# Interface substitutions in a nanobody against an AIG2-like protein

The target was the gamma-glutamylcyclotransferase AIG2-like domain-containing protein from Sphingomonadales.

Target sequence: MSPDLLFVYGSLRPGFGGEMAGWLASVAQVAGTAVARGALYKIDYYPGFVPGEDGVIVGELFRLPDAAAILAVLDEHEECAPHFPAPQEYRRERVSVETAQGAVDAWTYVYAREVAGLERIASGDFLG

Starting nanobody, numbered sequentially: QVQLQESGGGLVQPGGSLRLSCAASGFTLSRYSMSWVRQAPGEGREWVSTISSETGTTYYADSVKGRFTIARDNVKNTLYLLMDSLKSDDTAVYYCARFGTRRRNNFYWGQGTQVTVSS

Predicted starting complex, target first:
């Protein structure tokens, strides 16, 4: 069974209050808090996640009832759908995240450009 | 410069139909993902439907699937929402919105058009 989980850590989090966060909350179900291993960087008003062994970032999981359709809309928003030219700022990948019930695989949007010189969000919690 | 103007709302009986229009100016409508969003009195905004930019793929909230159709007319630069089998729960102000992207979080909203479904 392919997992229909999405890990959000930035502007898509329920607490962010933006229009896309509101849309996601209306079409999907929050499945709890999760953490992922890696670093969080300030990109603009939104952050970027780079998976890795150093650091922990905080976010939430969404269960996607209609995953193909929802992810297609999100890929357009993230400018990483197939028709967008390279190099793309974000890439959709599966990552392992830790939950209260153990590790699960989830989709997330990882930052795909160089991070040298970017400000690291040391707490790993974009909203905290 | 970017403007969105909704029209076509009104009072309708349950089971009825309406067609909402959203005239766009200051940009080419087909180059952006466009949505209908509604807000009932005393409630937050609820997404209704999206049509994706170049591909024209359509998406619908579960509450309206099979009853509403989003469409666009690129010649008139106009977005439509065709609403069938209307219910009292569909009563709301309906807004046309242009989605921003992550890099440019620029939603643009129209002023809205009232739809009232009353028995």
């Amino acid at each position: 069974m392919s997992p229909d989980l999405l890990f959000v850590y930035g502007s898509l989090r329920p607490g962010f209050g933006g229009e896309m966060a509101g849309w996601l909350a209306s079409v999907a179900q929050v499945a709890g808090t999760a953490v992922a291993r890696g670093a969080l960087y300030k990109i603009d008003y939104y952050p970027g996640f780079v998976p890795g062994e150093d650091g922990v970032i905080v976010g939430e999981l969404f269960r996607l009832p209609d995953a193909a359709a929802i992810l297609a809309v999100l890929d357009e928003h993230e400018e990483c759908a197939p028709h967008f030219p390279a190099p793309q700022e974000y890439r959709r990948e599966r990552v392992s995240v830790e939950t209260a019930q153990g590790a699960v695989d989830a989709w997330t949007y990882v930052y795909a450009r160089e991070v040298a010189g970017l400000e690291r969000i040391a707490s790993g919690d974009f909203l905290g | 410069q970017v403007q969105l103007q909704e029209s076509g709302g009104g009072l309708v009986q349950p089971g009825g139909s309406l067609r909402l229009s959203c005239a766009a100016s200051g940009f080419t409508l087909s180059r952006y993902s466009m949505s209908w969003v509604r807000q009932a009195p005393g409630e937050g905004r609820e997404w209704v439907s999206t049509i994706s930019s170049e591909t024209g793929t359509t998406y619908y909230a579960d509450s309206v699937k099979g009853r509403f159709t989003i469409a666009r007319d690129n010649v008139k630069n106009t977005l439509y929402l065709l609403m069938d089998s209307l219910k009292s729960d569909d009563t709301a102000v309906y807004y046309c919105a242009r989605f921003g992207t992550r890099r440019r979080n620029n939603f643009y909203w129209g002023q809205g058009t009232q739809v009232t479904v009353s028995s």

All structures and binding outcomes here were computed, and none was tested by experiment.

## CDR3 positions 102 and 107

Were the binder to take on R102E, the predicted result would be a loss of binding. Its Arg102 had formed a salt bridge with target Glu78 and rested against Tyr46 and Tyr90, whereas the variant could not be placed reliably. Glutamate probably replaced that attraction with repulsion.

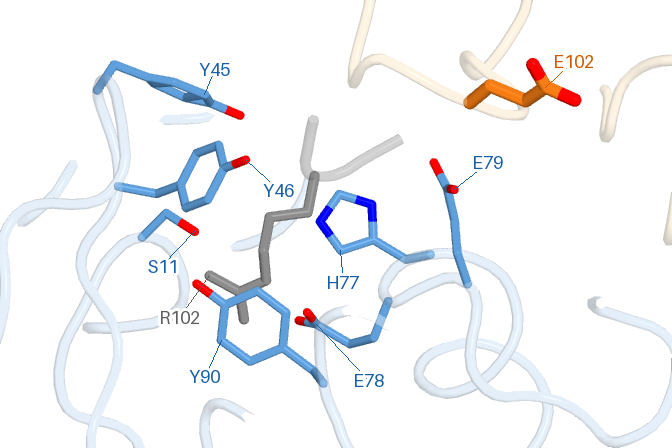
R102E overlaid on the earlier pose near target Tyr46, Glu78 and Tyr90, with the old side chain gray, the new one orange and target residues blue. The close-ups each come from a single predicted structure, whose polar contacts are dashed; the description keeps to bonds found in a majority of the models.

Scoring F107K suggested poorer predicted binding. Binder Phe107 had lain against target Glu19 and Met20, and with lysine the docking became uncertain. Any attraction to the glutamate apparently failed to compensate for the lost ring.

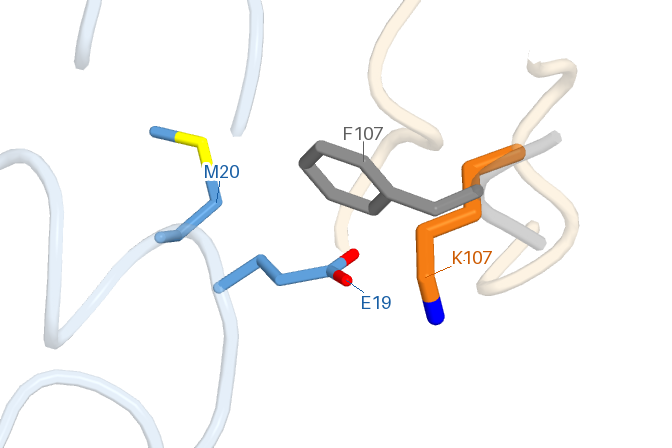
F107K beside target Glu19 and Met20.

R102Y likely disfavored formation of the modelled complex. No dependable pose emerged, but tyrosine, although compatible with the target's nearby aromatic rings, could not have preserved the salt bridge to Glu78. The starting design remained the running best.

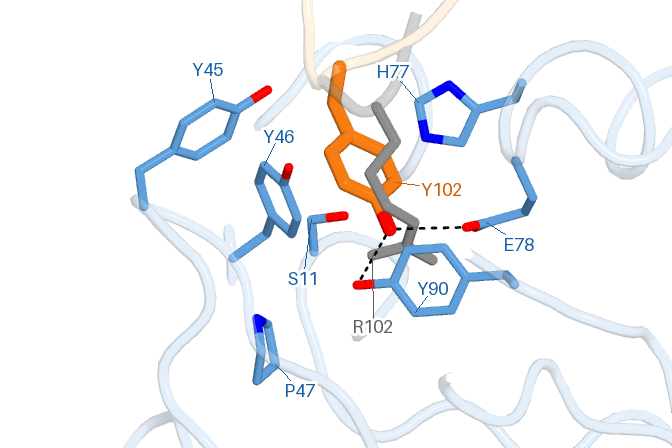
R102Y among target Tyr45, Tyr46, Glu78 and Tyr90.

## Packing and polar contacts in CDR2 and CDR3

With T57W, the predicted result was an improvement in binding. Binder Thr57 had made no lasting contact, while tryptophan reached Ala68 and Ala69 on a target helix, whose small side chains plausibly left room for a broad ring. The pose shifted, with binder Tyr59 leaving target Ala72 and meeting Val27, and binder Glu54 approaching the like-charged target Glu76. This variant became the running best.

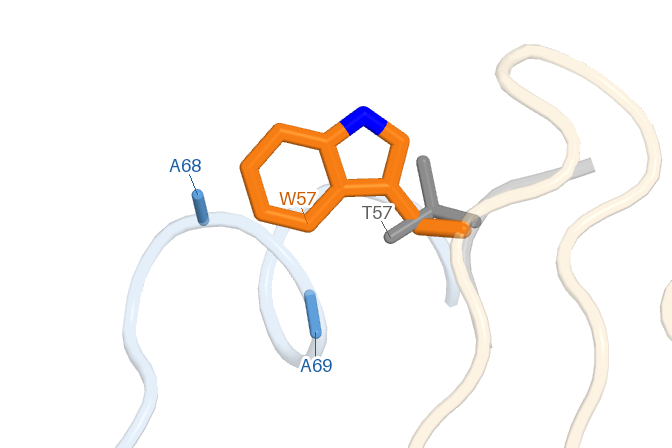
T57W at target Ala68 and Ala69, with the old binder overlaid on the new pose.

Evaluation of N105L pointed to far poorer predicted binding. In the running best, Asn105 both touched and hydrogen-bonded to target Tyr45. Leucine's side chain could not make that bond and may have fitted the loop badly, though the unreliable model left the cause open.

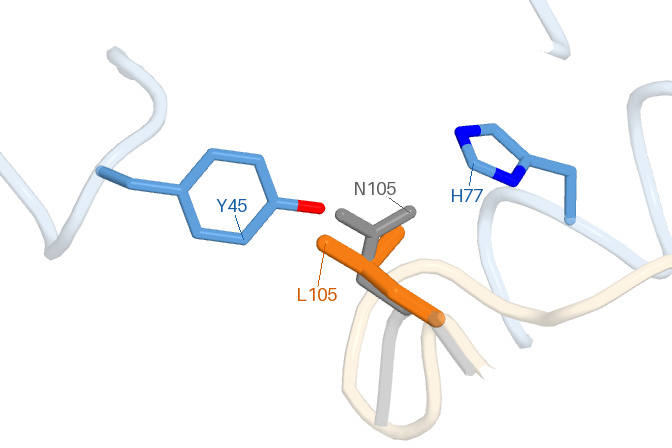
N105L near target Tyr45 and His77.

F99W was expected to disfavor complex formation strongly. Binder Phe99 had nestled among target Met20, Trp23 and Val73, and the variant found no convincing placement. This hydrophobic site seemed unable to accommodate the larger indole.

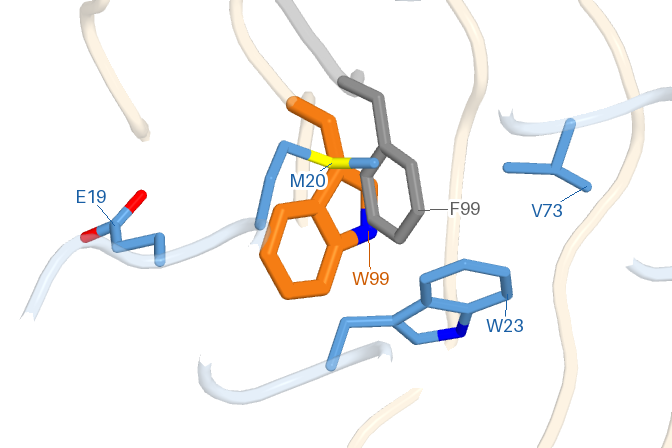
F99W among target Met20, Trp23 and Val73.

Introducing S53K led to a computed loss of binding. Binder Ser53 had hydrogen-bonded to target Glu76, and lysine left the pose in doubt despite its complementary charge. The position probably lacked room for a long side chain.

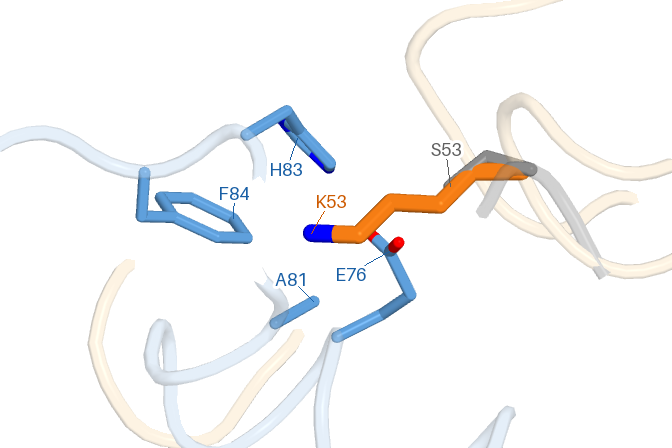
S53K overlaid on the earlier pose near target Glu76, Ala81 and His83.

Scoring F99L+N105D indicated poorer predicted binding. The pair removed the binder's ring from target Met20, Trp23 and Val73 and put a negative charge at the position facing target Tyr45. The complex could not be modelled with confidence, and neither substitution could be blamed alone.

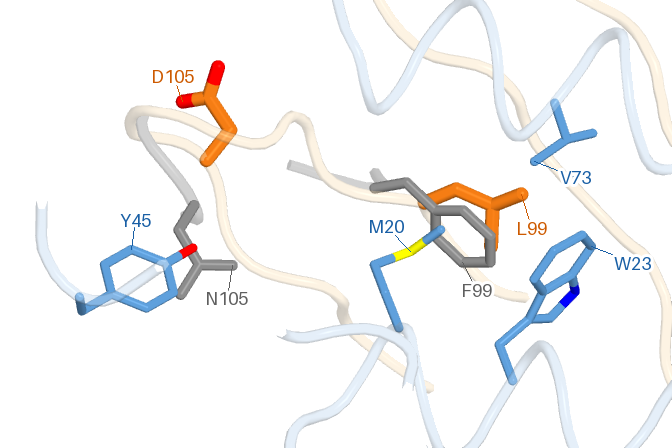
F99L+N105D with target Met20, Trp23, Tyr45 and Val73.

N105P was predicted to favor complex formation strongly and joined T57W in the running best. Proline stayed against target Tyr45 without the hydrogen bond, which was evidently dispensable. Binder Ser52 and Trp57 gained contact with target Ala72, the backbone of binder Phe107 bonded to target Glu19, and binder Glu54 no longer held its charge near target Glu76. Since leucine had fared so badly, proline's restraint of the loop was a likelier explanation than its hydrophobicity.

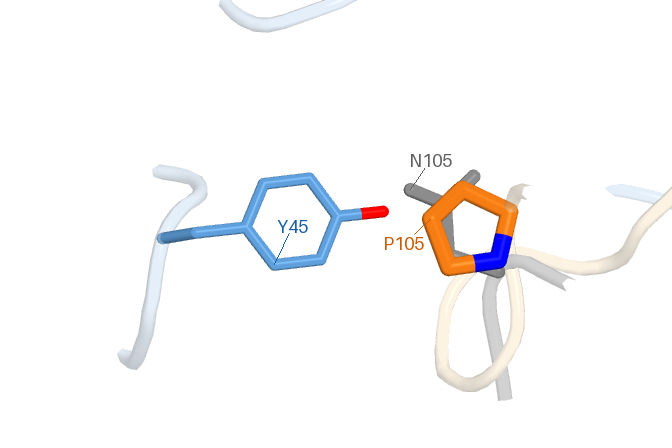
N105P beside target Tyr45.

With Y59F+R103V, predicted binding was essentially unchanged, and the pair was not retained. Phe59 kept the tyrosine's contacts with target Val27 and Asp66 and added Trp23, Ala69, Ile70 and Val73. Val103 only grazed target Tyr46 and Glu79, giving up both the arginine's salt bridge to Glu89 and its unfavorable proximity to target Arg113. Gains and losses may have cancelled.

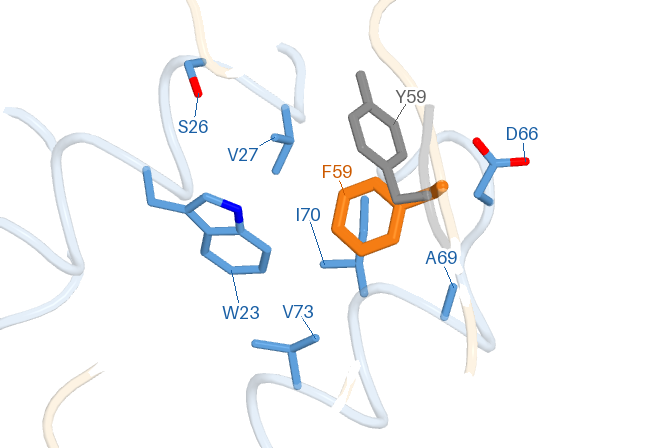
Y59F among target Trp23, Val27, Asp66, Ala69, Ile70 and Val73.

## The acidic stretch from target Glu76 to Glu79

Scoring S53G suggested better predicted binding, and the substitution was carried forward. Glycine lost the serine's hydrogen bond to target Glu76, but binder Glu54 gained a backbone hydrogen bond to the same residue. Binder Arg102 and Arg103 also made new contacts with target Glu79. Together with the lysine result, this implied that a small, flexible residue helped the loop settle.

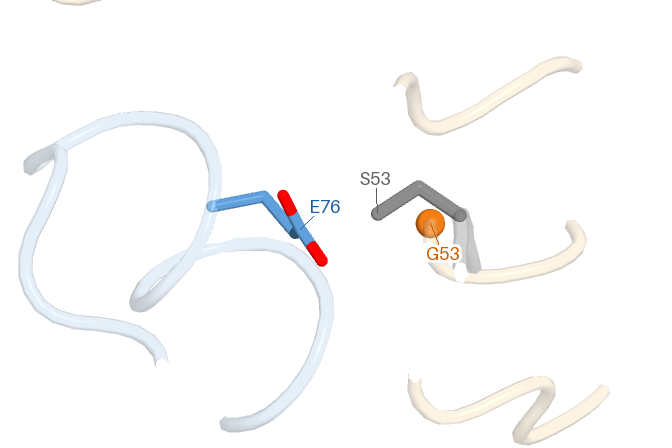
S53G beside target Glu76.

T55H likely hindered formation of the modelled complex. Binder Thr55 had only brushed target Ala72 and Glu76, and histidine held no stable contact, so local interactions explained little. Elsewhere, binder Ser33 met target Val73, but binder Arg102 and Arg103 lost their packing against target Glu78 and Glu79, respectively, which may have mattered more.

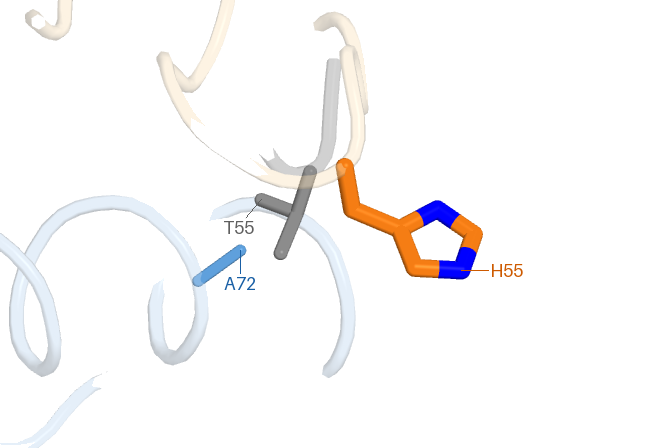
T55H near target Ala72.

Adding R31K+T101L brought a predicted improvement in binding, and both entered the running best. In CDR1, the faint contact of Arg31 with target Glu76 disappeared with lysine. Binder Leu101 remained against target Glu79 without the threonine's hydrogen bond, and framework Arg45 gained a salt bridge to target Glu19. Leucine may have suited the aliphatic part of Glu79, but the contributions of the two substitutions were not separated.

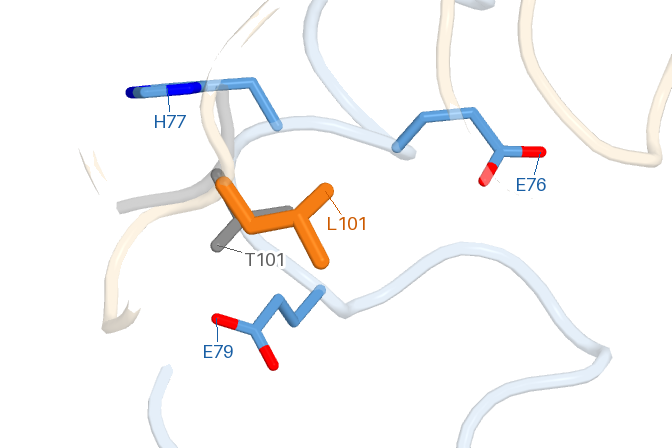
T101L near target Glu76, His77 and Glu79.

Evaluation of R102K indicated about the same predicted binding, so arginine stayed. Lysine lost the hydrogen bond to target Ser11 but preserved the salt bridge to Glu78, the surrounding packing and the backbone bonds to Tyr45, His77 and Glu79. Set beside the glutamate and tyrosine variants, this suggested that a long, positively charged side chain was the main requirement.

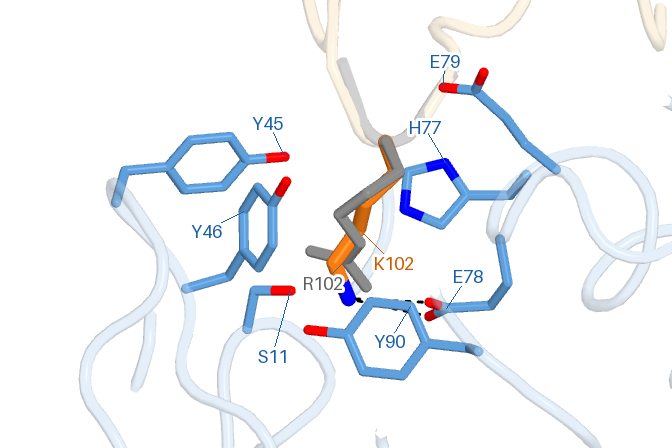
R102K among target Ser11, Tyr46, His77, Glu78 and Tyr90.

T55G+L101T was predicted to disfavor complex formation. By this stage, binder Thr55 engaged target Glu76 through backbone and side-chain hydrogen bonds, which vanished with glycine. Thr101 recovered its bond to target Glu79, but among other shifts, binder Thr50 and Arg102 lost packing against target Val73 and His77, respectively. Either substitution could have been responsible.

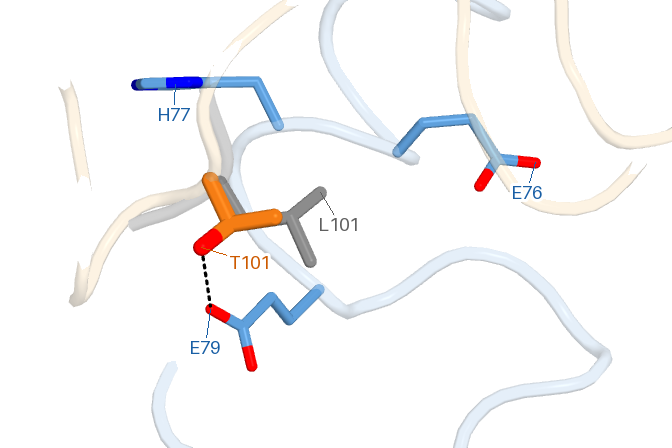
L101T near target Glu76, His77 and Glu79.

## Target Glu19 and Met20 and the binder loops

With T55S+F107I, the expected result was a loss of binding. Ser55 merely skimmed target Ala72 and Glu76, without the threonine's hydrogen bonds. Ile107 touched target Glu19 and formed a backbone bond to it but no longer reached Met20. Glu19 also lost its salt bridge with binder Arg45 and its packing with binder Trp109, so the decline could have arisen at either site.

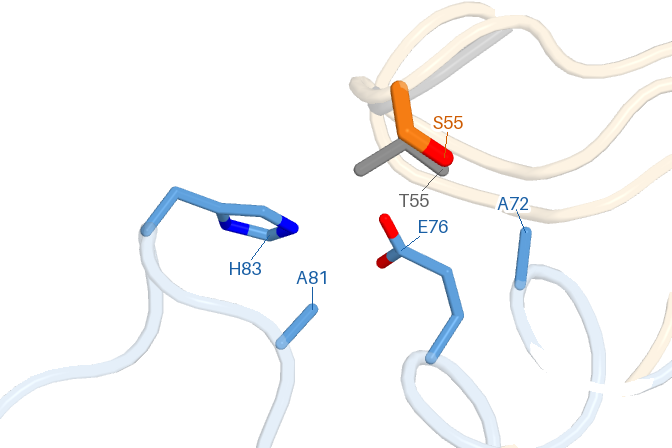
T55S near target Ala72, Glu76, Ala81 and His83.

Scoring F99Y+P105H suggested far poorer predicted binding, with no trustworthy pose. Tyrosine added a hydroxyl where binder Phe99 had met hydrophobic target Met20, Trp23 and Val73, while histidine removed the proline's constraint beside target Tyr45. Both were plausible causes, and the trial did not distinguish them.

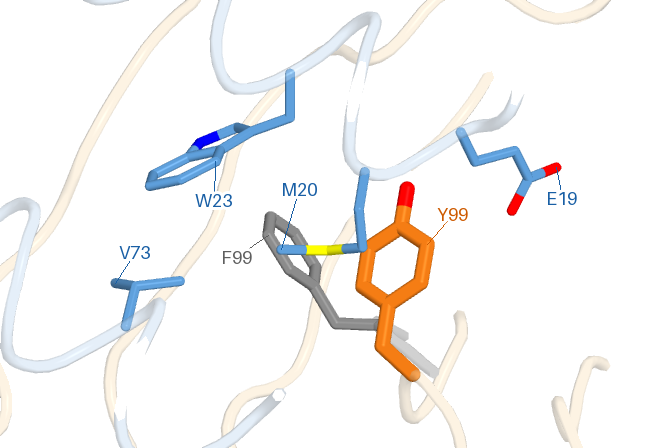
F99Y among target Glu19, Met20, Trp23 and Val73.

## The interface as a whole

The best design overall carried R31K+S53G+T57W+T101L+N105P. Its interface was modelled with confidence, and its predicted binding was far better than that of the start.

Final sequence: QVQLQESGGGLVQPGGSLRLSCAASGFTLSKYSMSWVRQAPGEGREWVSTISGETGWTYYADSVKGRFTIARDNVKNTLYLLMDSLKSDDTAVYYCARFGLRRRPNFYWGQGTQVTVSS

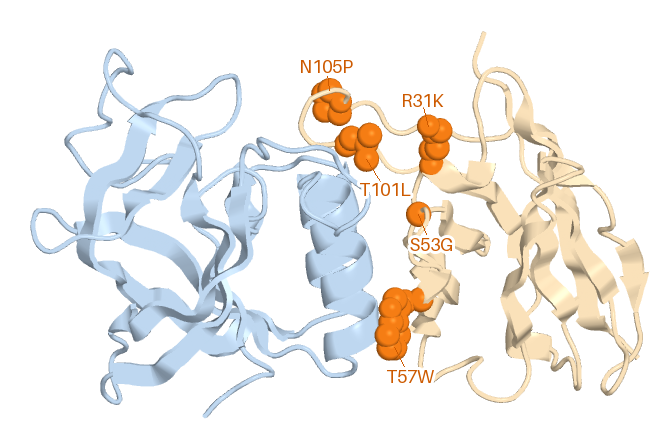
The final complex, with the target pale blue, the binder pale orange and side chains that differ from the start as orange spheres.

The predictions favored a binder that covered the target's helices with aromatic side chains: Phe99 against Met20, Trp23 and Val73, Phe107 against Glu19 and Met20, and Trp57 over Ala68, Ala69 and Ala72. Along the target's acidic stretch, they favored arginine or lysine at binder position 102 to pair with Glu78, and glycine at 53 and threonine at 55 beside Glu76. Proline at 105, next to target Tyr45, gave the largest single gain, probably by shaping CDR3. Lys31 and Leu101 were supported only as a pair, while positions 59 and 103 tolerated a joint change.

The predictions argued against glutamate or tyrosine at binder position 102, tryptophan at 99, leucine at 105 and histidine at 55. They also disfavored lysine at 53 and 107, even though each faced a target glutamate, which suggested that a complementary charge was useful only where the side chain also fitted.